Editing a minibinder against an Acaryochloris pilin-like protein

An isoleucine sits on a helix of the target, a type IV pilin-like G/H family protein from Acaryochloris, one turn from a leucine and a phenylalanine. The site around it also takes in strands and loops bearing both nonpolar and charged side chains. The binder is a helical minibinder of 67 residues. All structures and binding outcomes here are computed rather than measured.

Target: MPDKSLRYPTALLSTVAAFLLLASCSTENPTGDNSSTSNTWQGTWELKDPARGETVTFVLGPDQKVYLIAPDPTTTEDKVFEIPLTKVSDKTDLPENIKPVSLFDAITSQANNQASRAREAGAKSALGSINRAQQAHRLEHPTFATSYEELELSRFNAESYDIQIVSGDENRAYATATSKRSDTKSFSGVVTVKDGITNAFICETESASKTPPPIDCEP

Starting binder: SRLFAILSLYYIARRVKSKEIMKIFFELVENPNNLSDEEVTEKFKKYEPQEYIAFILQQVDTLRKSQ

In silico complex, binder last:
């Protein structure tokens, strides 16, 4: 009998398990409700982001079912996502040598890392365009260009980078993408000539830096 | 993971505090292929810093691949 068993498979379960451990509560219902003989996790729970004041609401229901309550501000009704759990162990210890982190901090950190990578890709793309223009320029002239005007390029405007054409002689073109931020690498674009053949490459700093690689950098 | 993508997009949508963005979140969870990357970008850029758009698109791609 085919049924609904394939909805929200394994990935949901592993993430929810980590989430529940961070939200641990050992409080028991001590009076008036003698139907429970153990600490119960059943109930409505909030995950709070103390840094930003946002919350996420979960319901831990019977039969190891977890629900995410998602208020829909465009209606008066909430939407509910079911997160089925499967118990795989009675073990309560965390993996060894792993320091827990806030889920919301992990989300924010990943978003910030991705933003940094996107800014860096934009800077490298701009230097790639400058390098290609320098190669084309050198085919028609005895030296590399020393300005955007000579390359017939509009200056690259990047909020996070200062992108400059620094120098150009008969043997080498050098351009830089200097980070304006503490969380991105800097880059240099280089074009060389050897035996009448141009070679273009981009150098990058090892880590975040506001100092681009020097003119004699190697890829 | 699909769950991380849902939680991440929901968290961002809640932070934005926009009814339009919450509606788009629910649409992305149900039918992530209904909106292109360009459409998602246009909707979110009014409310989020441009720096988060790449992360949002990555999570939407995760939803598309997990259907």
């Amino acid at each position: 009998m085919p049924d609904k068993s394939l909805r929200y498979p394994t990935a949901l379960l592993s993430t929810v398990a980590a989430f529940l451990l961070l939200a641990s509560c050992s409080t028991e219902n001590p009076t008036g409700d003698n139907s429970s003989t153990s600490n119960t996790w059943q109930g409505t729970w909030e995950l709070k982001d103390p840094a930003r004041g946002e919350t996420v609401t979960f319901v831990l229901g019977p039969d190891q079912k977890v629900y995410l309550i998602a208020p829909d501000p465009t209606t008066t009704e909430d939407k509910v996502f079911e997160i089925p759990l499967t118990k795989v162990s009675d073990k309560t210890d965390l993996p060894e040598n792993i320091k827990p982190v806030s889920l919301f901090d992990a989300i924010t950190s990943q978003a910030n890392n991705q933003a940094s990578r996107a800014r860096e890709a934009g800077a490298k793309s701009a230097l790639g365009s400058i390098n290609r223009a320098q190669q084309a320029h050198r085919l028609e002239h005895p030296t590399f260009a020393t300005s955007y005007e000579e390359l017939e390029l509009s200056r690259f405007n990047a909020e996070s980078y200062d992108i400059q054409i620094v120098s150009g002689d008969e043997n080498r073109a050098y351009a830089t993408a200097t980070s304006k931020r503490s969380d991105t690498k800097s880059f240099s674009g280089v074009v060389t000539v050897k035996d009448g053949i141009t070679n273009a490459f981009i150098c990058e700093t090892e880590s975040a830096s506001k100092t681009p690689p020097p003119i004699d950098c190697e890829p | 993971s699909r769950l991380f993508a849902i939680l991440s997009l929901y968290y961002i949508a809640r932070r934005v505090k926009s009814k339009e963005i919450m509606k788009i979140f629910f649409e992305l969870v149900e039918n992530p292929n209904n909106l292109s990357d360009e459409e998602v970008t246009e909707k979110f850029k009014k409310y989020e810093p441009q720096e988060y758009i790449a992360f949002i698109l990555q999570q939407v791609d995760t939803l598309r691949k997990s259907q």

Each round edits the parent, the best design so far, and is compared with it. The starting binder has no reliable predicted placement on the target.

Round 1 makes Y11F+A54D, and the predicted effect on binding is unfavorable. The binder loses a hydroxyl on helix 1 and gains a negative charge on helix 4. Neither design docks reliably, so contacts cannot explain the result, and the edits are dropped.

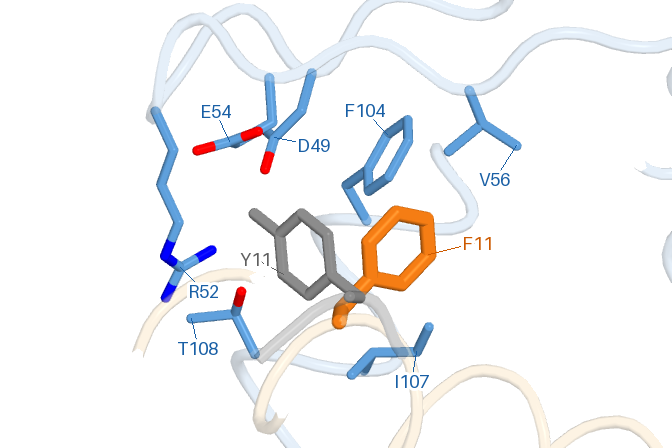
Y11F near target Glu54, Phe104 and Ile107, with the old side chain gray, the new one orange and target residues blue. Only one of the repeated predictions is pictured each time, with dashes for its possible hydrogen bonds; only those that persist from model to model count as bonds in the text.

With V29Y in round 2, the binder is predicted to grip the target about the same. A large aromatic side chain in place of valine on helix 2 leaves the placement uncertain. The starting binder remains the parent.

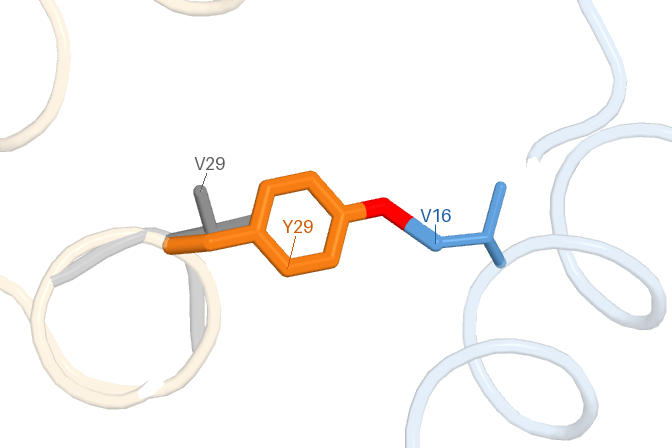
V29Y near target Val16, with the old binder laid onto the new pose.

Given F4W+R14Q+A54S, the round 3 variant is expected to surpass the parent in binding. A defined interface appears. On binder helix 1, Trp4 rests against target Leu103, Ala106, Ile107 and Gln110 and hydrogen-bonds to that glutamine, a setting that plausibly suits a broad ring with a polar NH. Binder Gln14 hydrogen-bonds to the backbone of target Thr55, while Ser54 on binder helix 4 grazes target Gln114 and Ala118. No one edit can take the credit, and all three carry forward.

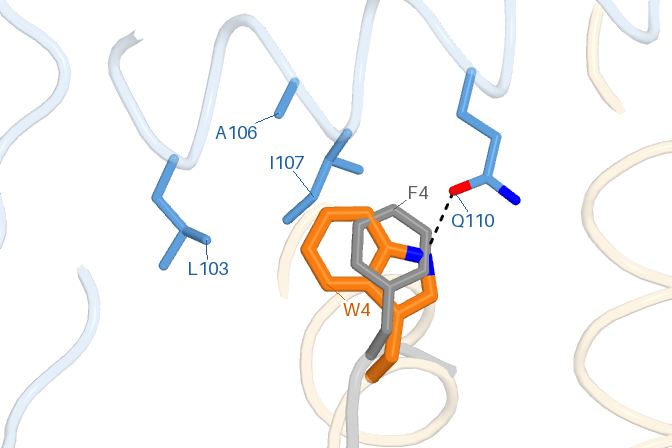
F4W beside target Leu103, Ala106, Ile107 and Gln110.

In round 4, the model says I6Y weakens the interface. Ile6 on binder helix 1 only brushes target Leu68, yet with tyrosine there the docking becomes uncertain. The bulkier, more polar ring may fit poorly, and isoleucine stays.

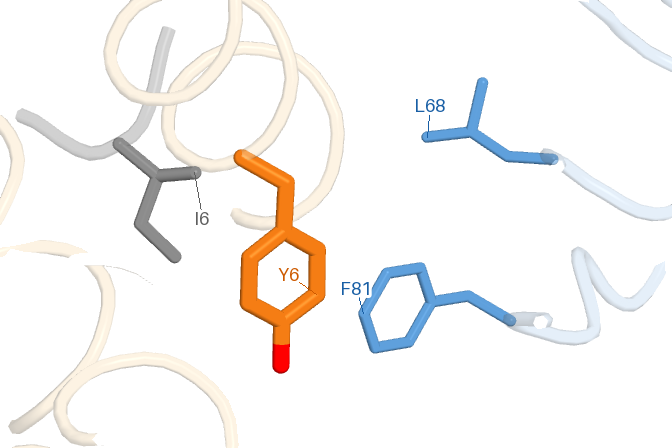
I6Y beside target Leu68 and Phe81.

Round 5 examines L7E+F26L, which greatly diminishes predicted binding. In the parent, Leu7 on helix 1 lightly meets target Val56, Phe58, Leu103 and Ile107, and Phe26 on helix 2 lies against target Ala70, Pro71, Asp72 and Lys79. The variant has no dependable placement and is dropped. A carboxylate among nonpolar groups is probably costly, though the lost ring may matter too.

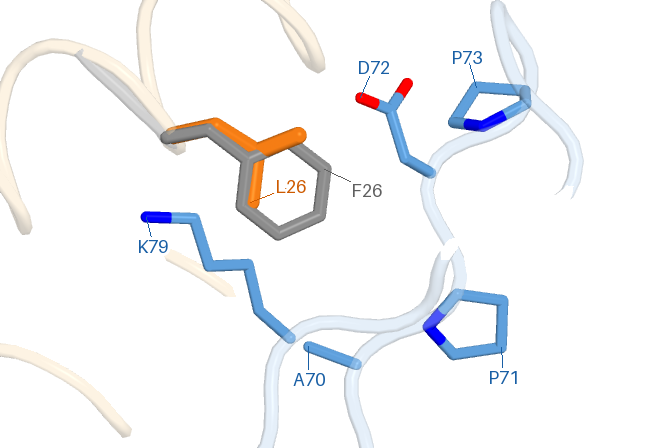
F26L near target Ala70, Pro71, Asp72 and Lys79, with the variant laid onto the parent's pose.

Round 6 makes R15T+M22V, and the computed effect is unfavorable. The parent's Arg15, on helix 1, lies against target Glu54 and the like-charged Arg52, and its Met22, on helix 2, meets target Pro73. Shorter, branched side chains may not reach these partners, but the variant cannot be placed well enough to tell. The parent stands.

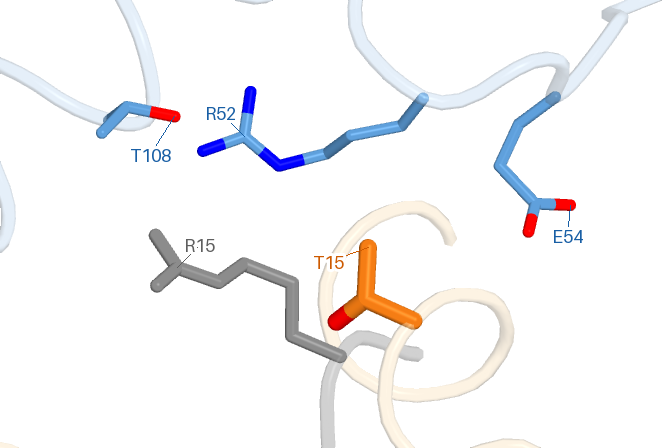
R15T near target Arg52, Glu54 and Thr108.

With L7I+Y11M+E51Q in round 7, the modelled grip is far worse. The parent's Tyr11 hydrogen-bonds to target Asp49 and Arg52 and leans on target Glu54, Phe104 and Ile107. The edits remove that ring, reshape binder Leu7 and neutralize binder Glu51, which skims target Ala115 and Arg119 from helix 4. Reliable docking is lost, the cost cannot be divided among the edits, and none is kept.

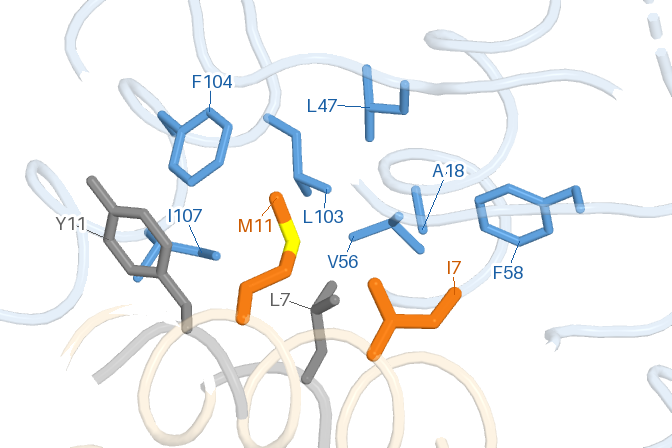
Y11M and L7I near target Val56, Phe58, Leu103, Phe104 and Ile107.

Given Y11H+F55E, the round 8 variant is expected to fall far short of the parent. Besides replacing the same tyrosine, it removes Phe55 from binder helix 4, where the ring sits against target Ile107, Gln110, Ala111 and Gln114. A charged glutamate is probably a poor cover for this uncharged helix face. The variant finds no clear position and is set aside.

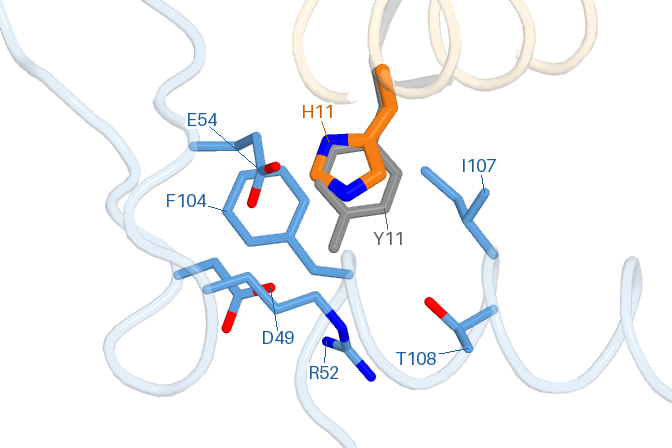
Y11H near target Asp49, Arg52, Glu54 and Phe104, with the variant laid onto the parent's pose.

In round 9, the model says Y11V+Y52D strengthens the interface. Binder Val11 gives up the tyrosine's hydrogen bonds but still meets target Phe104 and Ile107. On helix 4, binder position 52 trades contact with target Ala111 and a hydrogen bond to target Asn112 for a salt bridge to target Arg119. Elsewhere, binder Arg15 gains a salt bridge to target Glu54 and a hydrogen bond to target Thr108, and binder Glu51 settles against target Arg119. The new charge pairs may outweigh the lost bonds, though neither edit is tested alone. Both carry forward.

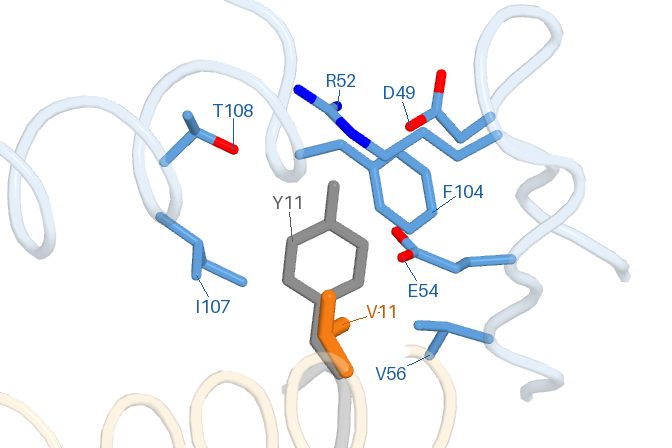
Y11V near target Glu54, Phe104, Ile107 and Thr108.

Round 10 examines R15Q+S54D, and predicted binding is sharply diminished. Glutamine cannot keep binder Arg15's salt bridge to target Glu54, and aspartate puts a charge where binder Ser54 now hydrogen-bonds to target Gln114. Either could account for the uncertain docking, and both are dropped.

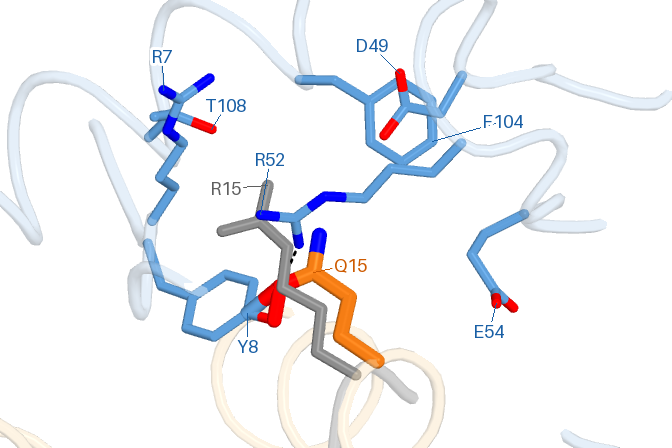
R15Q near target Arg52, Glu54 and Thr108.

Round 11 makes L7K+R15F, with a strongly unfavorable predicted effect. The parent's Leu7 now nestles among target Val56, Leu68 and Leu103, where lysine would likely bury a charge. Phenylalanine, meanwhile, can form neither the salt bridge nor the hydrogen bond of binder Arg15. No trustworthy complex emerges, and the parent stays.

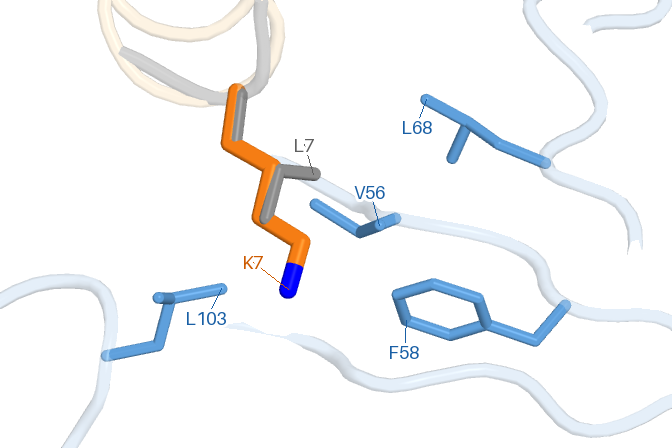
L7K among target Val56, Phe58, Leu68 and Leu103, with the variant laid onto the parent's pose.

With I12L in round 12, the binder is predicted to grip the target better. Ile12 on binder helix 1 has no consistent contact, whereas leucine reaches target Ile107. Moving the branch one carbon outward apparently lets a side chain of the same size join the nonpolar packing. The edit carries forward.

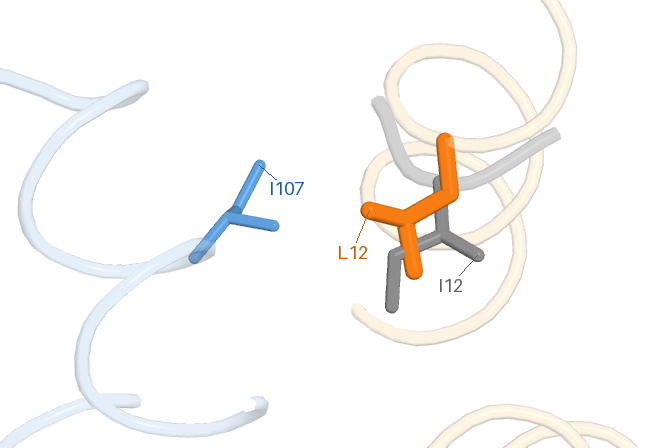
I12L beside target Ile107.

Given K19D+E48I, the round 13 variant is expected to surpass the parent. On binder helix 2, Lys19 grazes target Pro73, and Asp19 grazes both that proline and target Thr74. Binder position 48, in a loop, has no lasting contact before or after, and binder Leu7 loses its packing against target Leu103. These contacts do not explain the gain. Both edits carry forward.

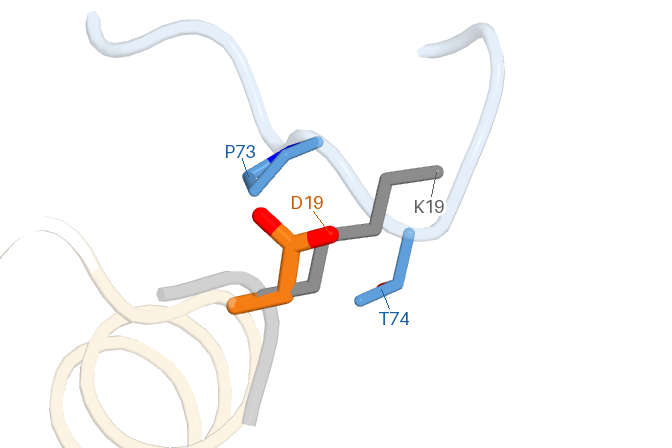
K19D beside target Pro73 and Thr74.

In round 14, the model says W4F+Q14M weakens the interface. Binder Phe4 still lies against target Leu103, Ile107 and Gln110, but lacks tryptophan's contact with target Ala106 and its hydrogen bond to the glutamine. Binder Met14 only brushes target Thr55, losing the backbone hydrogen bond there and the packing against target Glu54. The missing polar bonds are a likely cause, and neither edit is kept.

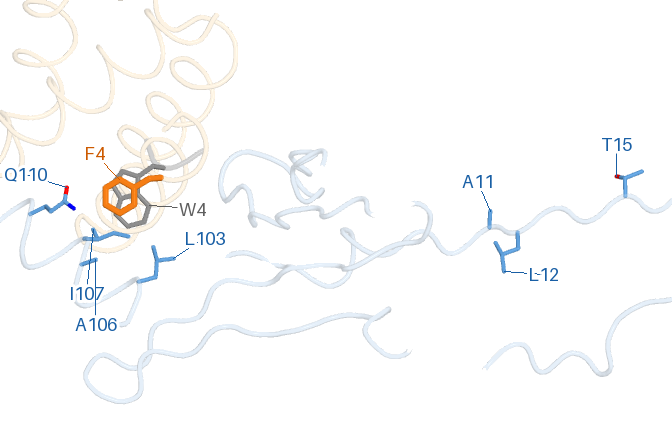
W4F beside target Leu103, Ala106, Ile107 and Gln110.

Round 15 examines W4E+Q14M, which greatly diminishes computed binding. Binder Glu4 holds no steady contact, and binder Met14 merely skims target Thr55 and Val56. Since round 14 shares Q14M, the steeper fall points to glutamate in place of an aromatic ring, presumably because it leaves the nonpolar patch uncovered. The parent stands.

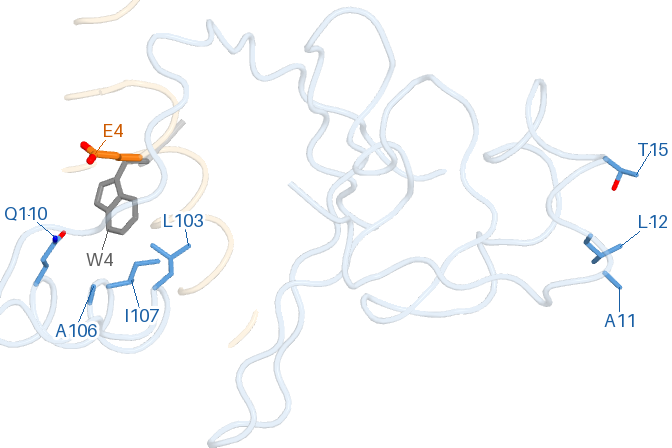
W4E near target Leu103, Ala106, Ile107 and Gln110.

Round 16 makes Q14E, and the predicted effect is strongly unfavorable. Binder Gln14 lies against target Glu54 and hydrogen-bonds to the backbone of target Thr55. Glutamate has nearly the same shape, but lacks the amide's hydrogen-bond donor and would bring two negative charges together. Either change may explain why the variant no longer docks reliably. The edit is dropped.

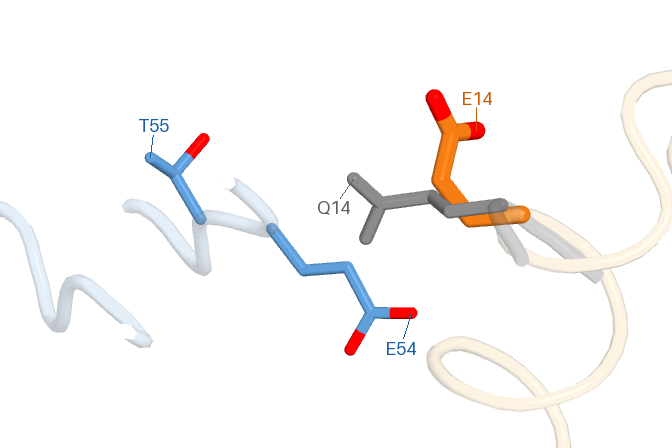
Q14E beside target Glu54 and Thr55.

The best design overall comes from round 13 and carries F4W+Y11V+I12L+R14Q+K19D+E48I+Y52D+A54S. It is predicted to bind far better than the start, with a confidently modelled interface.

Final binder: SRLWAILSLYVLAQRVKSDEIMKIFFELVENPNNLSDEEVTEKFKKYIPQEDISFILQQVDTLRKSQ

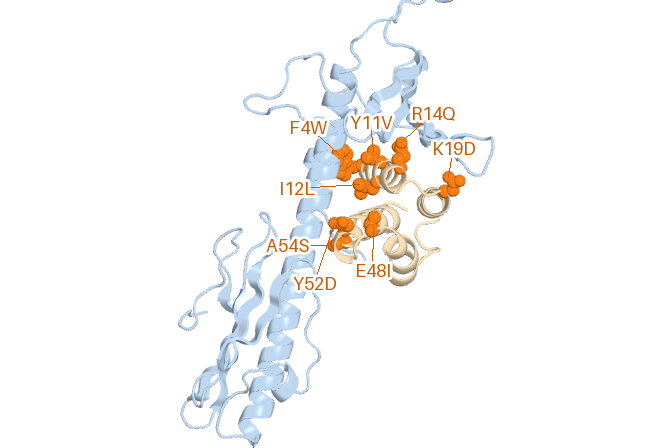
The final complex, with the target pale blue, the binder pale orange and side chains that differ from the start as orange spheres.

The predictions favor a binder that covers the nonpolar surface around target Ile107. Binder helix 1 does so with tryptophan at 4, a compact valine at 11 and leucine at 12, while its Leu7 meets target Phe58 and Leu68. Aromatic rings extend the cover, with binder Phe26 near target Pro71 and binder Phe55 near target Ala111. Around this core, the models favor matched polar groups on the binder: a neutral amide at 14 for the backbone of target Thr55, arginine at 15 for target Glu54 and Thr108, aspartate at 52 for target Arg119, and serine at 54 for target Gln114.

The clearest things to avoid in the binder, each predicted from a lone edit, are glutamate at 14 and tyrosine at 6. Combined edits also argue against an acid at 4 and, less directly, against a charge at 7, an acid at 54 or 55, and the loss of Arg15 or Phe26.